Side-chain swaps in a minibinder against an Actinomycetota thioesterase domain-containing protein

The target is a thioesterase domain-containing protein from Actinomycetota.

Target sequence: MNQVPQWAESIISPLDQKLGLEITEMSPQRVVASMPVAGNEQPLGLLHGGASAAMVETLGSFAAMAYGWPDRAGVGVDLNVTHLRSARSGRVTGTATAVHLGRTVVTYQVDIVDDEGRQTATGRLTCQMVPLPPASRPTP

Starting binder sequence: SENYTPEELERMTREYEERARDLRQRIYELMARLKATGDGEEAARLTKEIDELGVEYLKTLKKLAEVRRRRAQQ

Predicted structure:
Amino acid sequence: MNQVPQWAESIISPLDQKLGLEITEMSPQRVVASMPVAGNEQPLGLLHGGASAAMVETLGSFAAMAYGWPDRAGVGVDLNVTHLRSARSGRVTGTATAVHLGRTVVTYQVDIVDDEGRQTATGRLTCQMVPLPPASRPTP
Amino acid sequence: SENYTPEELERMTREYEERARDLRQRIYELMARLKATGDGEEAARLTKEIDELGVEYLKTLKKLAEVRRRRAQQ
Repeated sequence: MNQVPQWAESIISPLDQKLGLEITEMSPQRVVASMPVAGNEQPLGLLHGGASAAMVETLGSFAAMAYGWPDRAGVGVDLNVTHLRSARSGRVTGTATAVHLGRTVVTYQVDIVDDEGRQTATGRLTCQMVPLPPASRPTP
Repeated sequence: SENYTPEELERMTREYEERARDLRQRIYELMARLKATGDGEEAARLTKEIDELGVEYLKTLKKLAEVRRRRAQQ
């Protein structure tokens, strides 16, 4: 099991907090997190597809951050999500796994399952890796 | 909360940039030591130190982003 480093708490965003996201594994190759259905519903009481999409973005971004740490950060440039099944209650769990880990581009697949292990969504995040600390504006 | 002059913001930017580079270098060096060690107690100490420096590094990067944002508003 890949432990979550202490510094990861510093990159949890306000949106991640609103979703109730809880990270349980974090490494360059794999990130695992969960979030509740409650509070993230669409009007008919099912998990909102946008919440699943935000989970894909966040898990891929955390994985990219772990990969580039401390020299580079990932900036998301392409997000794709396919919704396969509704979730009505409990939590969903997302697992990001590495598809491609390059110097300037990384791609993660993220699979989301419900409490019974049924797949609710699958997605992909591609990030461009940029330097840390961020460069100042270029000048002539 | 405070209103800084353009000169003060420029100085703060340079200080945060330098601090961030120093922290990044320290983390990099400790990660290399962690990779090389076979001693479990040393590995535990290095992991803790790397994590603590990592929190300070991200804090410094957030401060740098804020100062740069204030300078852009001038």

All structures and effects described here are computed rather than measured, with each outcome drawn from a comparison of predicted interfaces.

The first variant carries R68E, in the binder's second helix, and predicted affinity decreases sharply. In the starting design, which serves as the parent sequence, R68 hydrogen bonds to target S136 and to the backbone of target P134. Glutamate is shorter, opposite in charge and unable to donate such bonds, which may be why the variant cannot be placed reliably on the target.

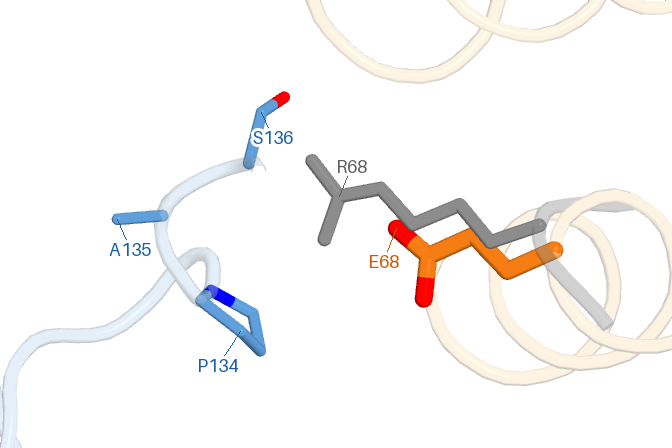
R68E laid onto the parent's pose near target P134, A135 and S136, with the old side chain gray, the new one orange and target residues blue. In every panel, a dashed line is a polar contact in that particular model; the discussion ignores those that don't recur across predictions.

Y28K, in the first helix, leaves predicted affinity essentially unchanged. The tyrosine only grazes target D71, whereas lysine lies against target P70 and D71 and forms a salt bridge with the aspartate. The added contacts bring no clear advantage in this background, and the parent sequence keeps Y28.

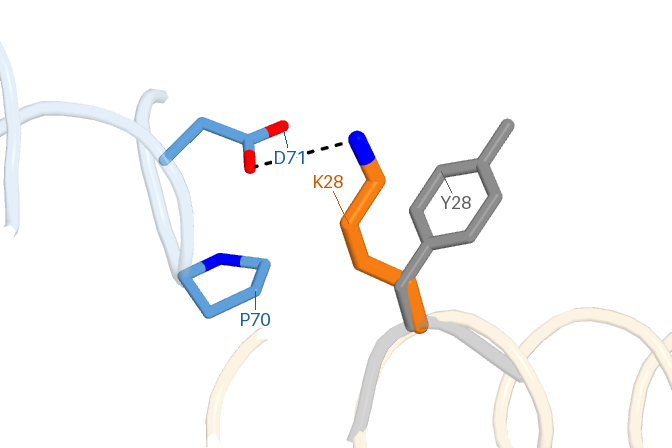
Y28K beside target P70 and D71.

With K62H, the design is a much poorer predicted binder. K62 reaches from the second helix to hydrogen bond with the backbone of S10, in a target helix. Histidine is probably too short and rigid to do the same, and the variant has no well-defined binding mode.

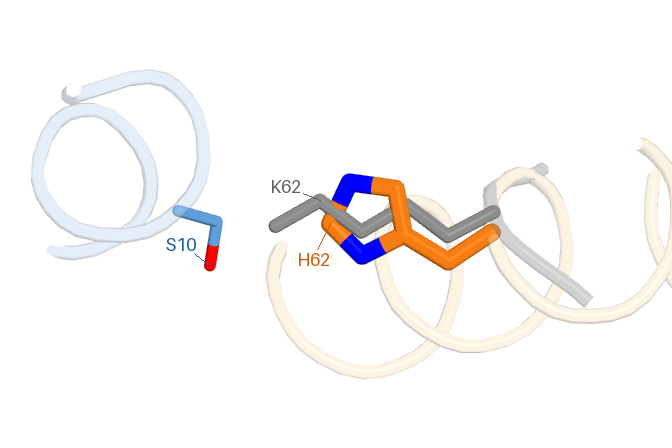
K62H laid onto the parent's pose, with target S10.

Predicted affinity decreases steeply with K62G. Glycine leaves no side chain to reach target S10 and may also loosen the helix, and the modelled complex becomes uncertain. Both swaps at this position remove a long, flexible hydrogen bond donor, which suggests that this is what lysine supplies.

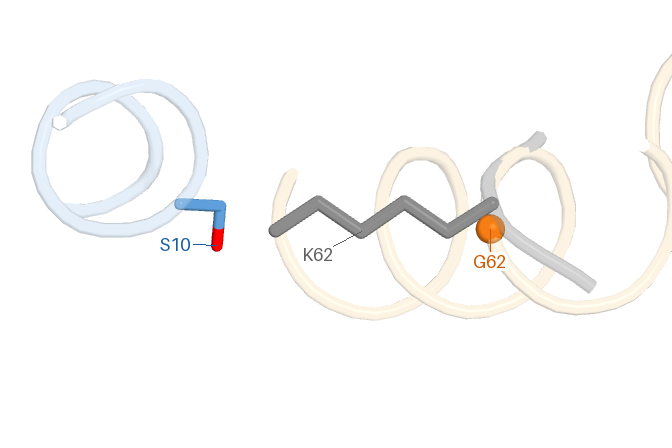
K62G superimposed on the parent's pose, with target S10.

The double swap R21I/R24Y, in the first helix, gives a far poorer predicted binder. Binder R21 only brushes target P133, but R24 rests on target P70 and pairs with the charge of D71. Losing the latter contacts could explain why the variant finds no dependable position, although the two swaps cannot be judged separately.

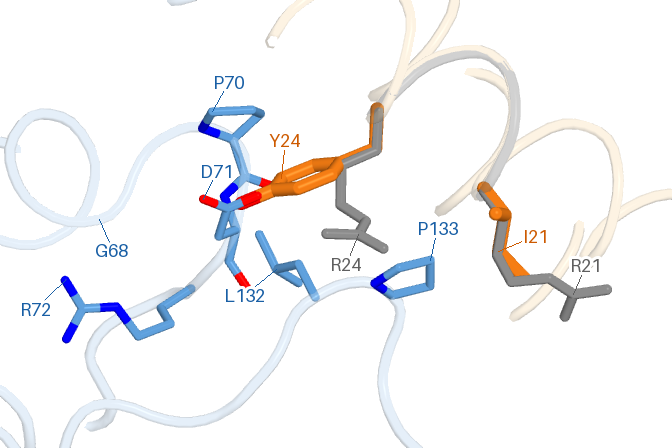
R21I/R24Y laid onto the parent's pose, with target P70, D71, L132 and P133.

G54L causes a large decrease in predicted affinity. This glycine in the second helix sits at the edge of contact with target W7 and W69. Leucine might seem a natural partner for two indole rings, but no trustworthy complex emerges, perhaps because the gap is too narrow for it.

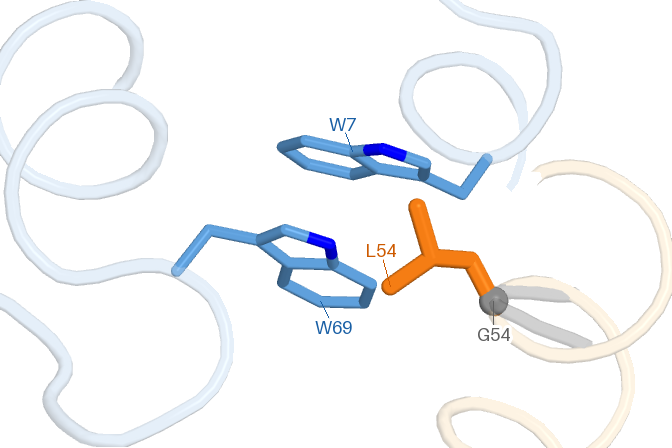
G54L overlaid on the parent's pose, with target W7 and W69.

The L61Y variant is a poorer predicted binder. L61, in the second helix, makes a nonpolar contact with P133 in the proline-rich loop near the end of the target chain. Tyrosine brings a larger ring and a polar hydroxyl that may fit this spot less well, though the variant's placement is too doubtful to tell.

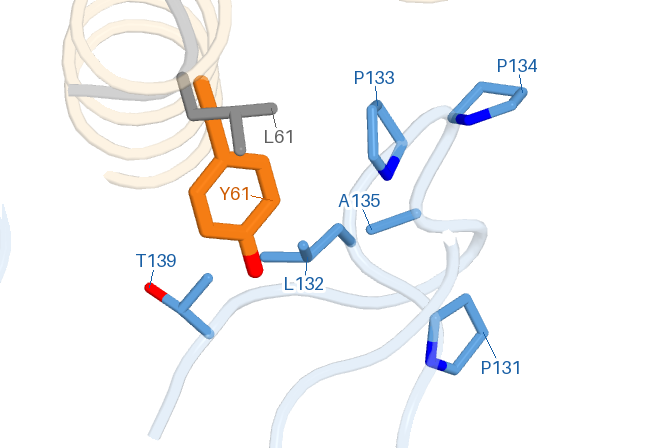
L61Y with target P131 through A135 and T139.

Predicted affinity decreases with D51V. The aspartate, in the second helix, lies against target P5 and Q6, and with valine the binder's orientation is unresolved. A polar side chain may suit this end of the interface better, or the branched valine may sit poorly in the helix.

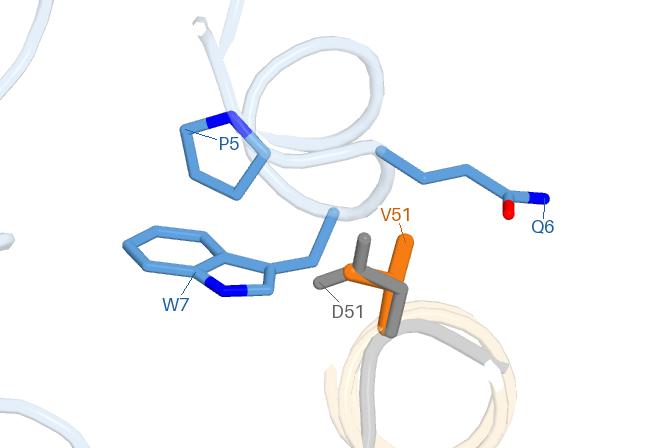
D51V laid onto the parent's pose, with target P5, Q6 and W7.

V55D/L61F makes a much poorer predicted binder. In the parent sequence, V55 touches target Q6 and W7 while L61 meets target P133. The variant, which has no reliable docked arrangement, would put a charge beside the tryptophan and a rigid ring beside the proline. Either change could be responsible.

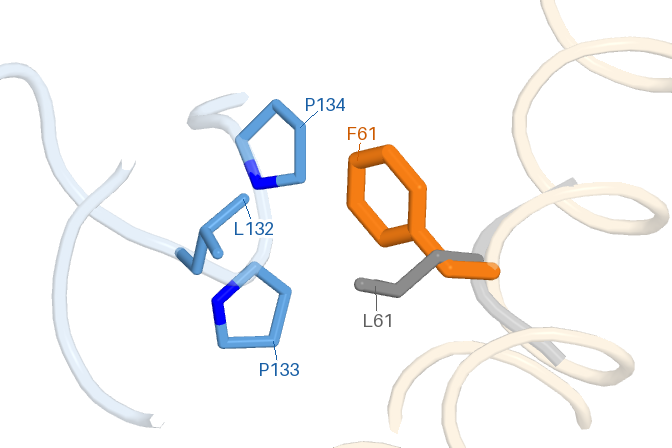
L61F from the double variant, laid onto the parent's pose with target L132, P133 and P134.

With G54A, predicted affinity holds about level. The new methyl group settles against target W7 and W69, and binder L61 gains contact with target L132. Position 54 thus appears to have room for alanine though not for leucine, but filling it brings no clear benefit, and glycine stays.

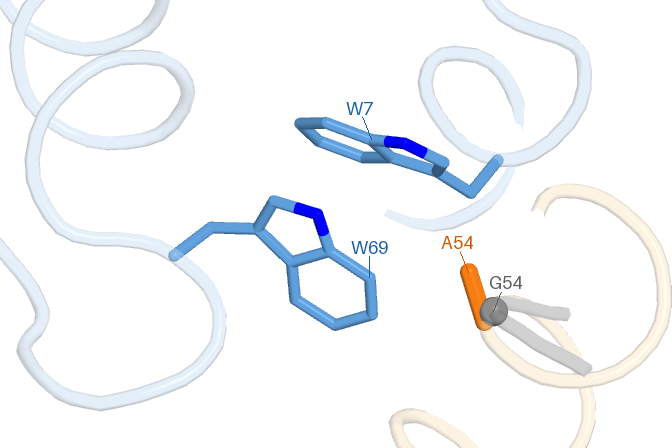
G54A beside target W7 and W69.

The pair Y57H/R68K decreases predicted affinity. Y57, in the second helix, lies on target W69 and P70 and hydrogen bonds to the P70 backbone, while binder R68 bonds to target P134 and S136. Each replacement keeps some of the original chemistry but has less reach. The resulting complex is uncertain, and neither swap can be singled out.

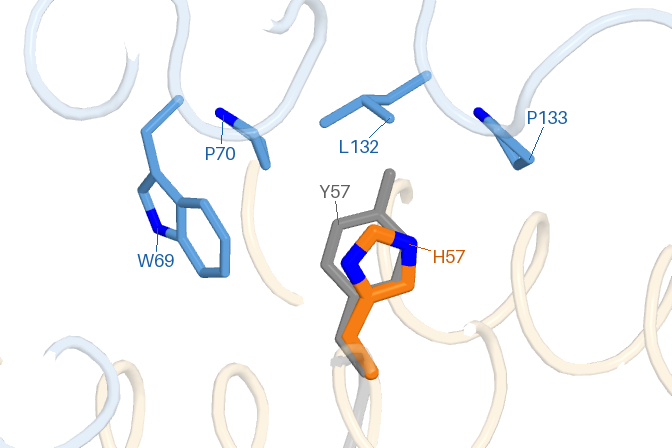
Y57H from the double variant, laid onto the parent's pose with target W69, P70, L132 and P133.

Y57L alone produces a far poorer predicted binder. Leucine is hydrophobic, but it has neither the flat ring that covers target W69 and P70 nor the hydroxyl that reaches the backbone. No convincing binding mode remains, suggesting that the site needs more than a nonpolar side chain.

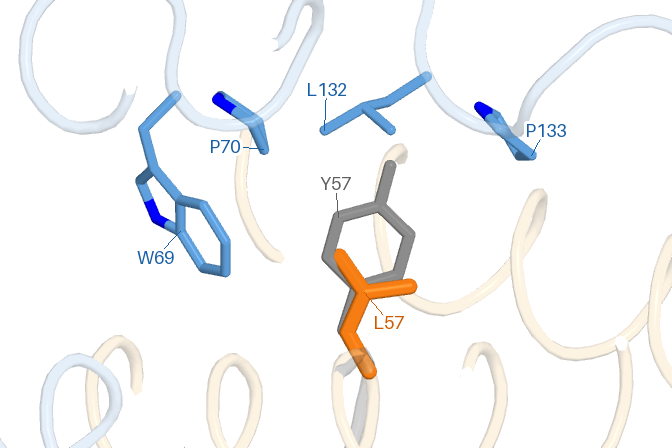
Y57L superimposed on the parent's pose, with target W69, P70, L132 and P133.

For R24N/V55T, predicted affinity decreases greatly. Asparagine cannot reproduce the salt bridge from binder R24 to target D71, and threonine puts a hydroxyl where valine meets target Q6 and W7. The variant cannot be positioned with any certainty, and the loss may come from either helix.

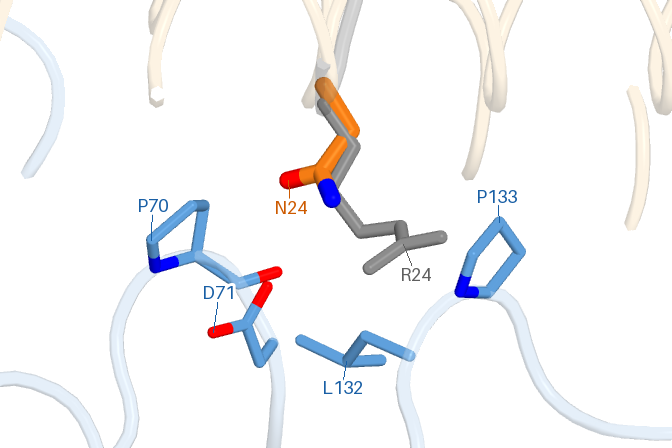
R24N from the double variant, laid onto the parent's pose with target P70, D71, L132 and P133.

With R21W, predicted affinity increases. Where arginine scarcely reaches target P133, tryptophan spreads across target P134, S136, R137 and P138. Nearby, binder E17 gains contact with target P134 and P138, and binder E18 with P138. Aromatic rings pair well with prolines, so the indole plausibly gives this loop a surface to rest on. That seems to outweigh some losses: binder A20 and L61 leave target P133, and binder R24 gives up its salt bridge to target D71. This variant becomes the parent sequence.

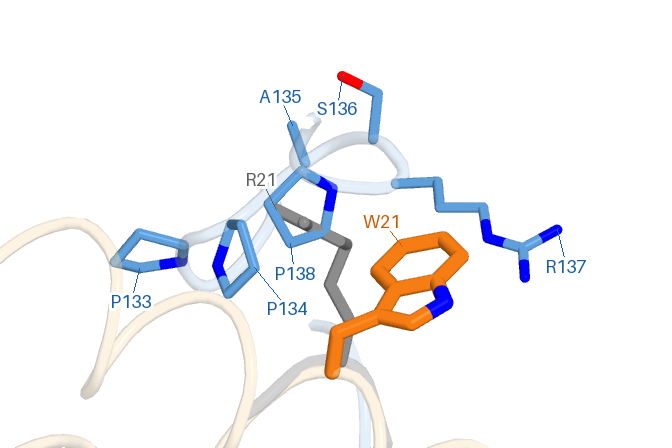
R21W with the target loop from P133 to P138.

Adding R33E/R68Y gives a better predicted binder. Position 33, in the first helix, has no lasting contact with the target as either residue. In the W21 background, binder R68 lies against target P133 instead of making its earlier hydrogen bonds, and tyrosine keeps that contact. A ring may suit the proline better, but the contacts alone do not explain the gain or assign it to one swap. Both are carried forward.

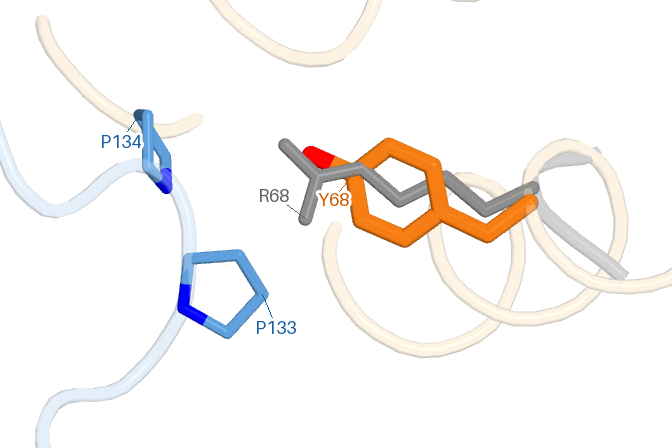
R68Y from the double variant, with target P133 and P134.

M31Q/Y68R decreases predicted affinity. Methionine and glutamine at position 31, in the first helix, both only skim target W69 and P70, and the restored arginine still meets target P133. The result fits a preference for tyrosine at 68, but a more polar residue at 31 could also be the cause. The parent sequence retains M31 and Y68.

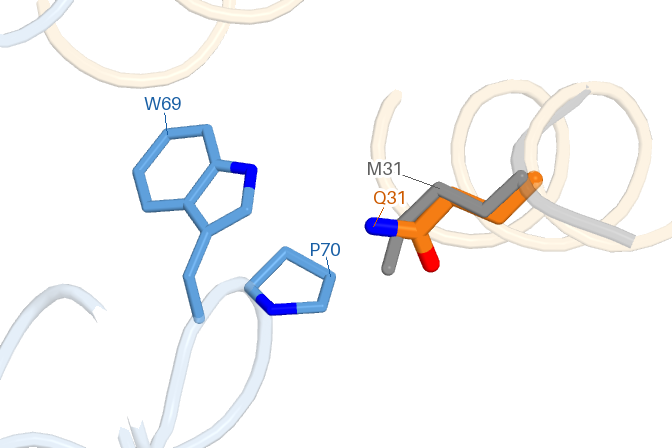
M31Q from the double variant, with target W69 and P70.

The Y28W variant is a much poorer predicted binder. In the current parent sequence, Y28 sits against target P70 and D71 and hydrogen bonds to the aspartate. Tryptophan lacks the hydroxyl and may be too bulky for this loop, and the binder's placement becomes unreliable.

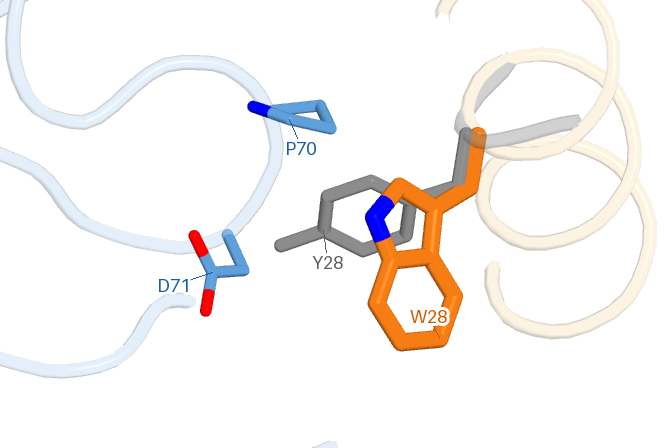
Y28W laid onto the parent's pose, with target P70 and D71.

When Y28K is made in this parent sequence, predicted affinity increases. Lysine keeps the contacts with target P70 and D71 and replaces the hydrogen bond with a salt bridge, while binder M31 closes onto target W69. The same swap is neutral in the starting design. One possible reason is that binder R24 already pairs with target D71 there, so a second positive charge adds little. The swap is kept.

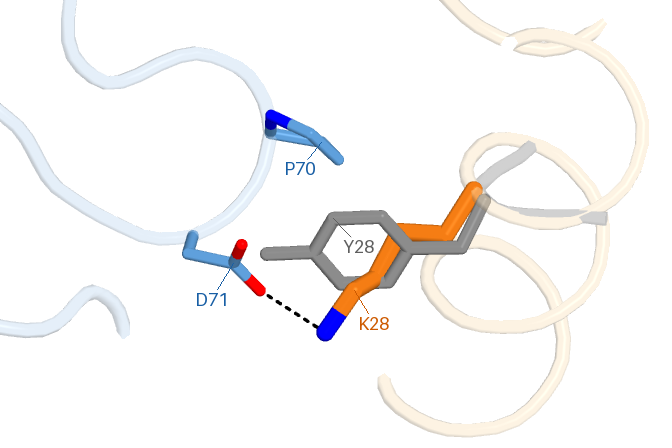
Y28K beside target P70 and D71.

The best design overall carries R21W/Y28K/R33E/R68Y. It is a far better predicted binder than the starting design, and its interface is modelled with confidence.

Final binder sequence: SENYTPEELERMTREYEERAWDLRQRIKELMAELKATGDGEEAARLTKEIDELGVEYLKTLKKLAEVYRRRAQQ

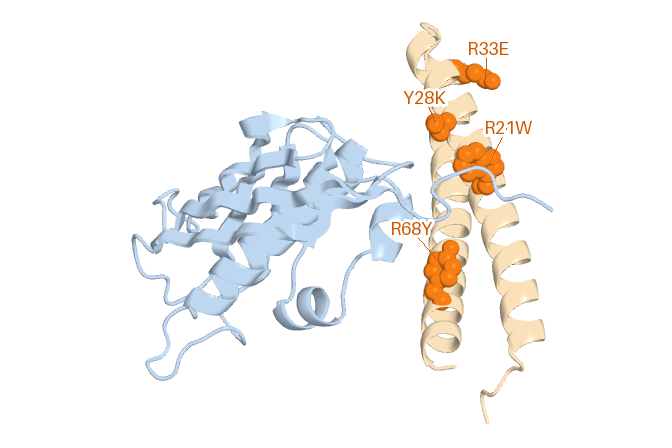
The whole final complex, with the target pale blue, the binder pale orange and the side chains changed by R21W/Y28K/R33E/R68Y as orange spheres.

The predictions favor a binder that offers aromatic and nonpolar surfaces to the target's proline-rich loop. Binder W21, flanked by E17 and E18, covers target P134 and S136 through P138, while binder L61 meets target L132, and binder L64 and Y68 meet target P133. The support for Y68 comes only from paired swaps. Around target W69, P70 and D71, they favor lysine at 28 for the salt bridge, tyrosine at 57 for its ring and hydroxyl, and nonpolar I27 and M31 alongside. Binder R24 links the two regions, touching target P70 and D71 while hydrogen bonding to the backbone of target L132, P133 and P134.

Near the start of the target chain, the favored binder keeps D51, hydrophobic V55 and L58 against target W7, and K62 as a donor to the backbone of target S10. Position 54 is best left as glycine or alanine. The swaps to avoid, by these predictions, are those that add bulk at 54 or 61, put tryptophan at 28, valine at 51 or glutamate at 68, or remove the hydrogen bonding groups of Y57 and K62.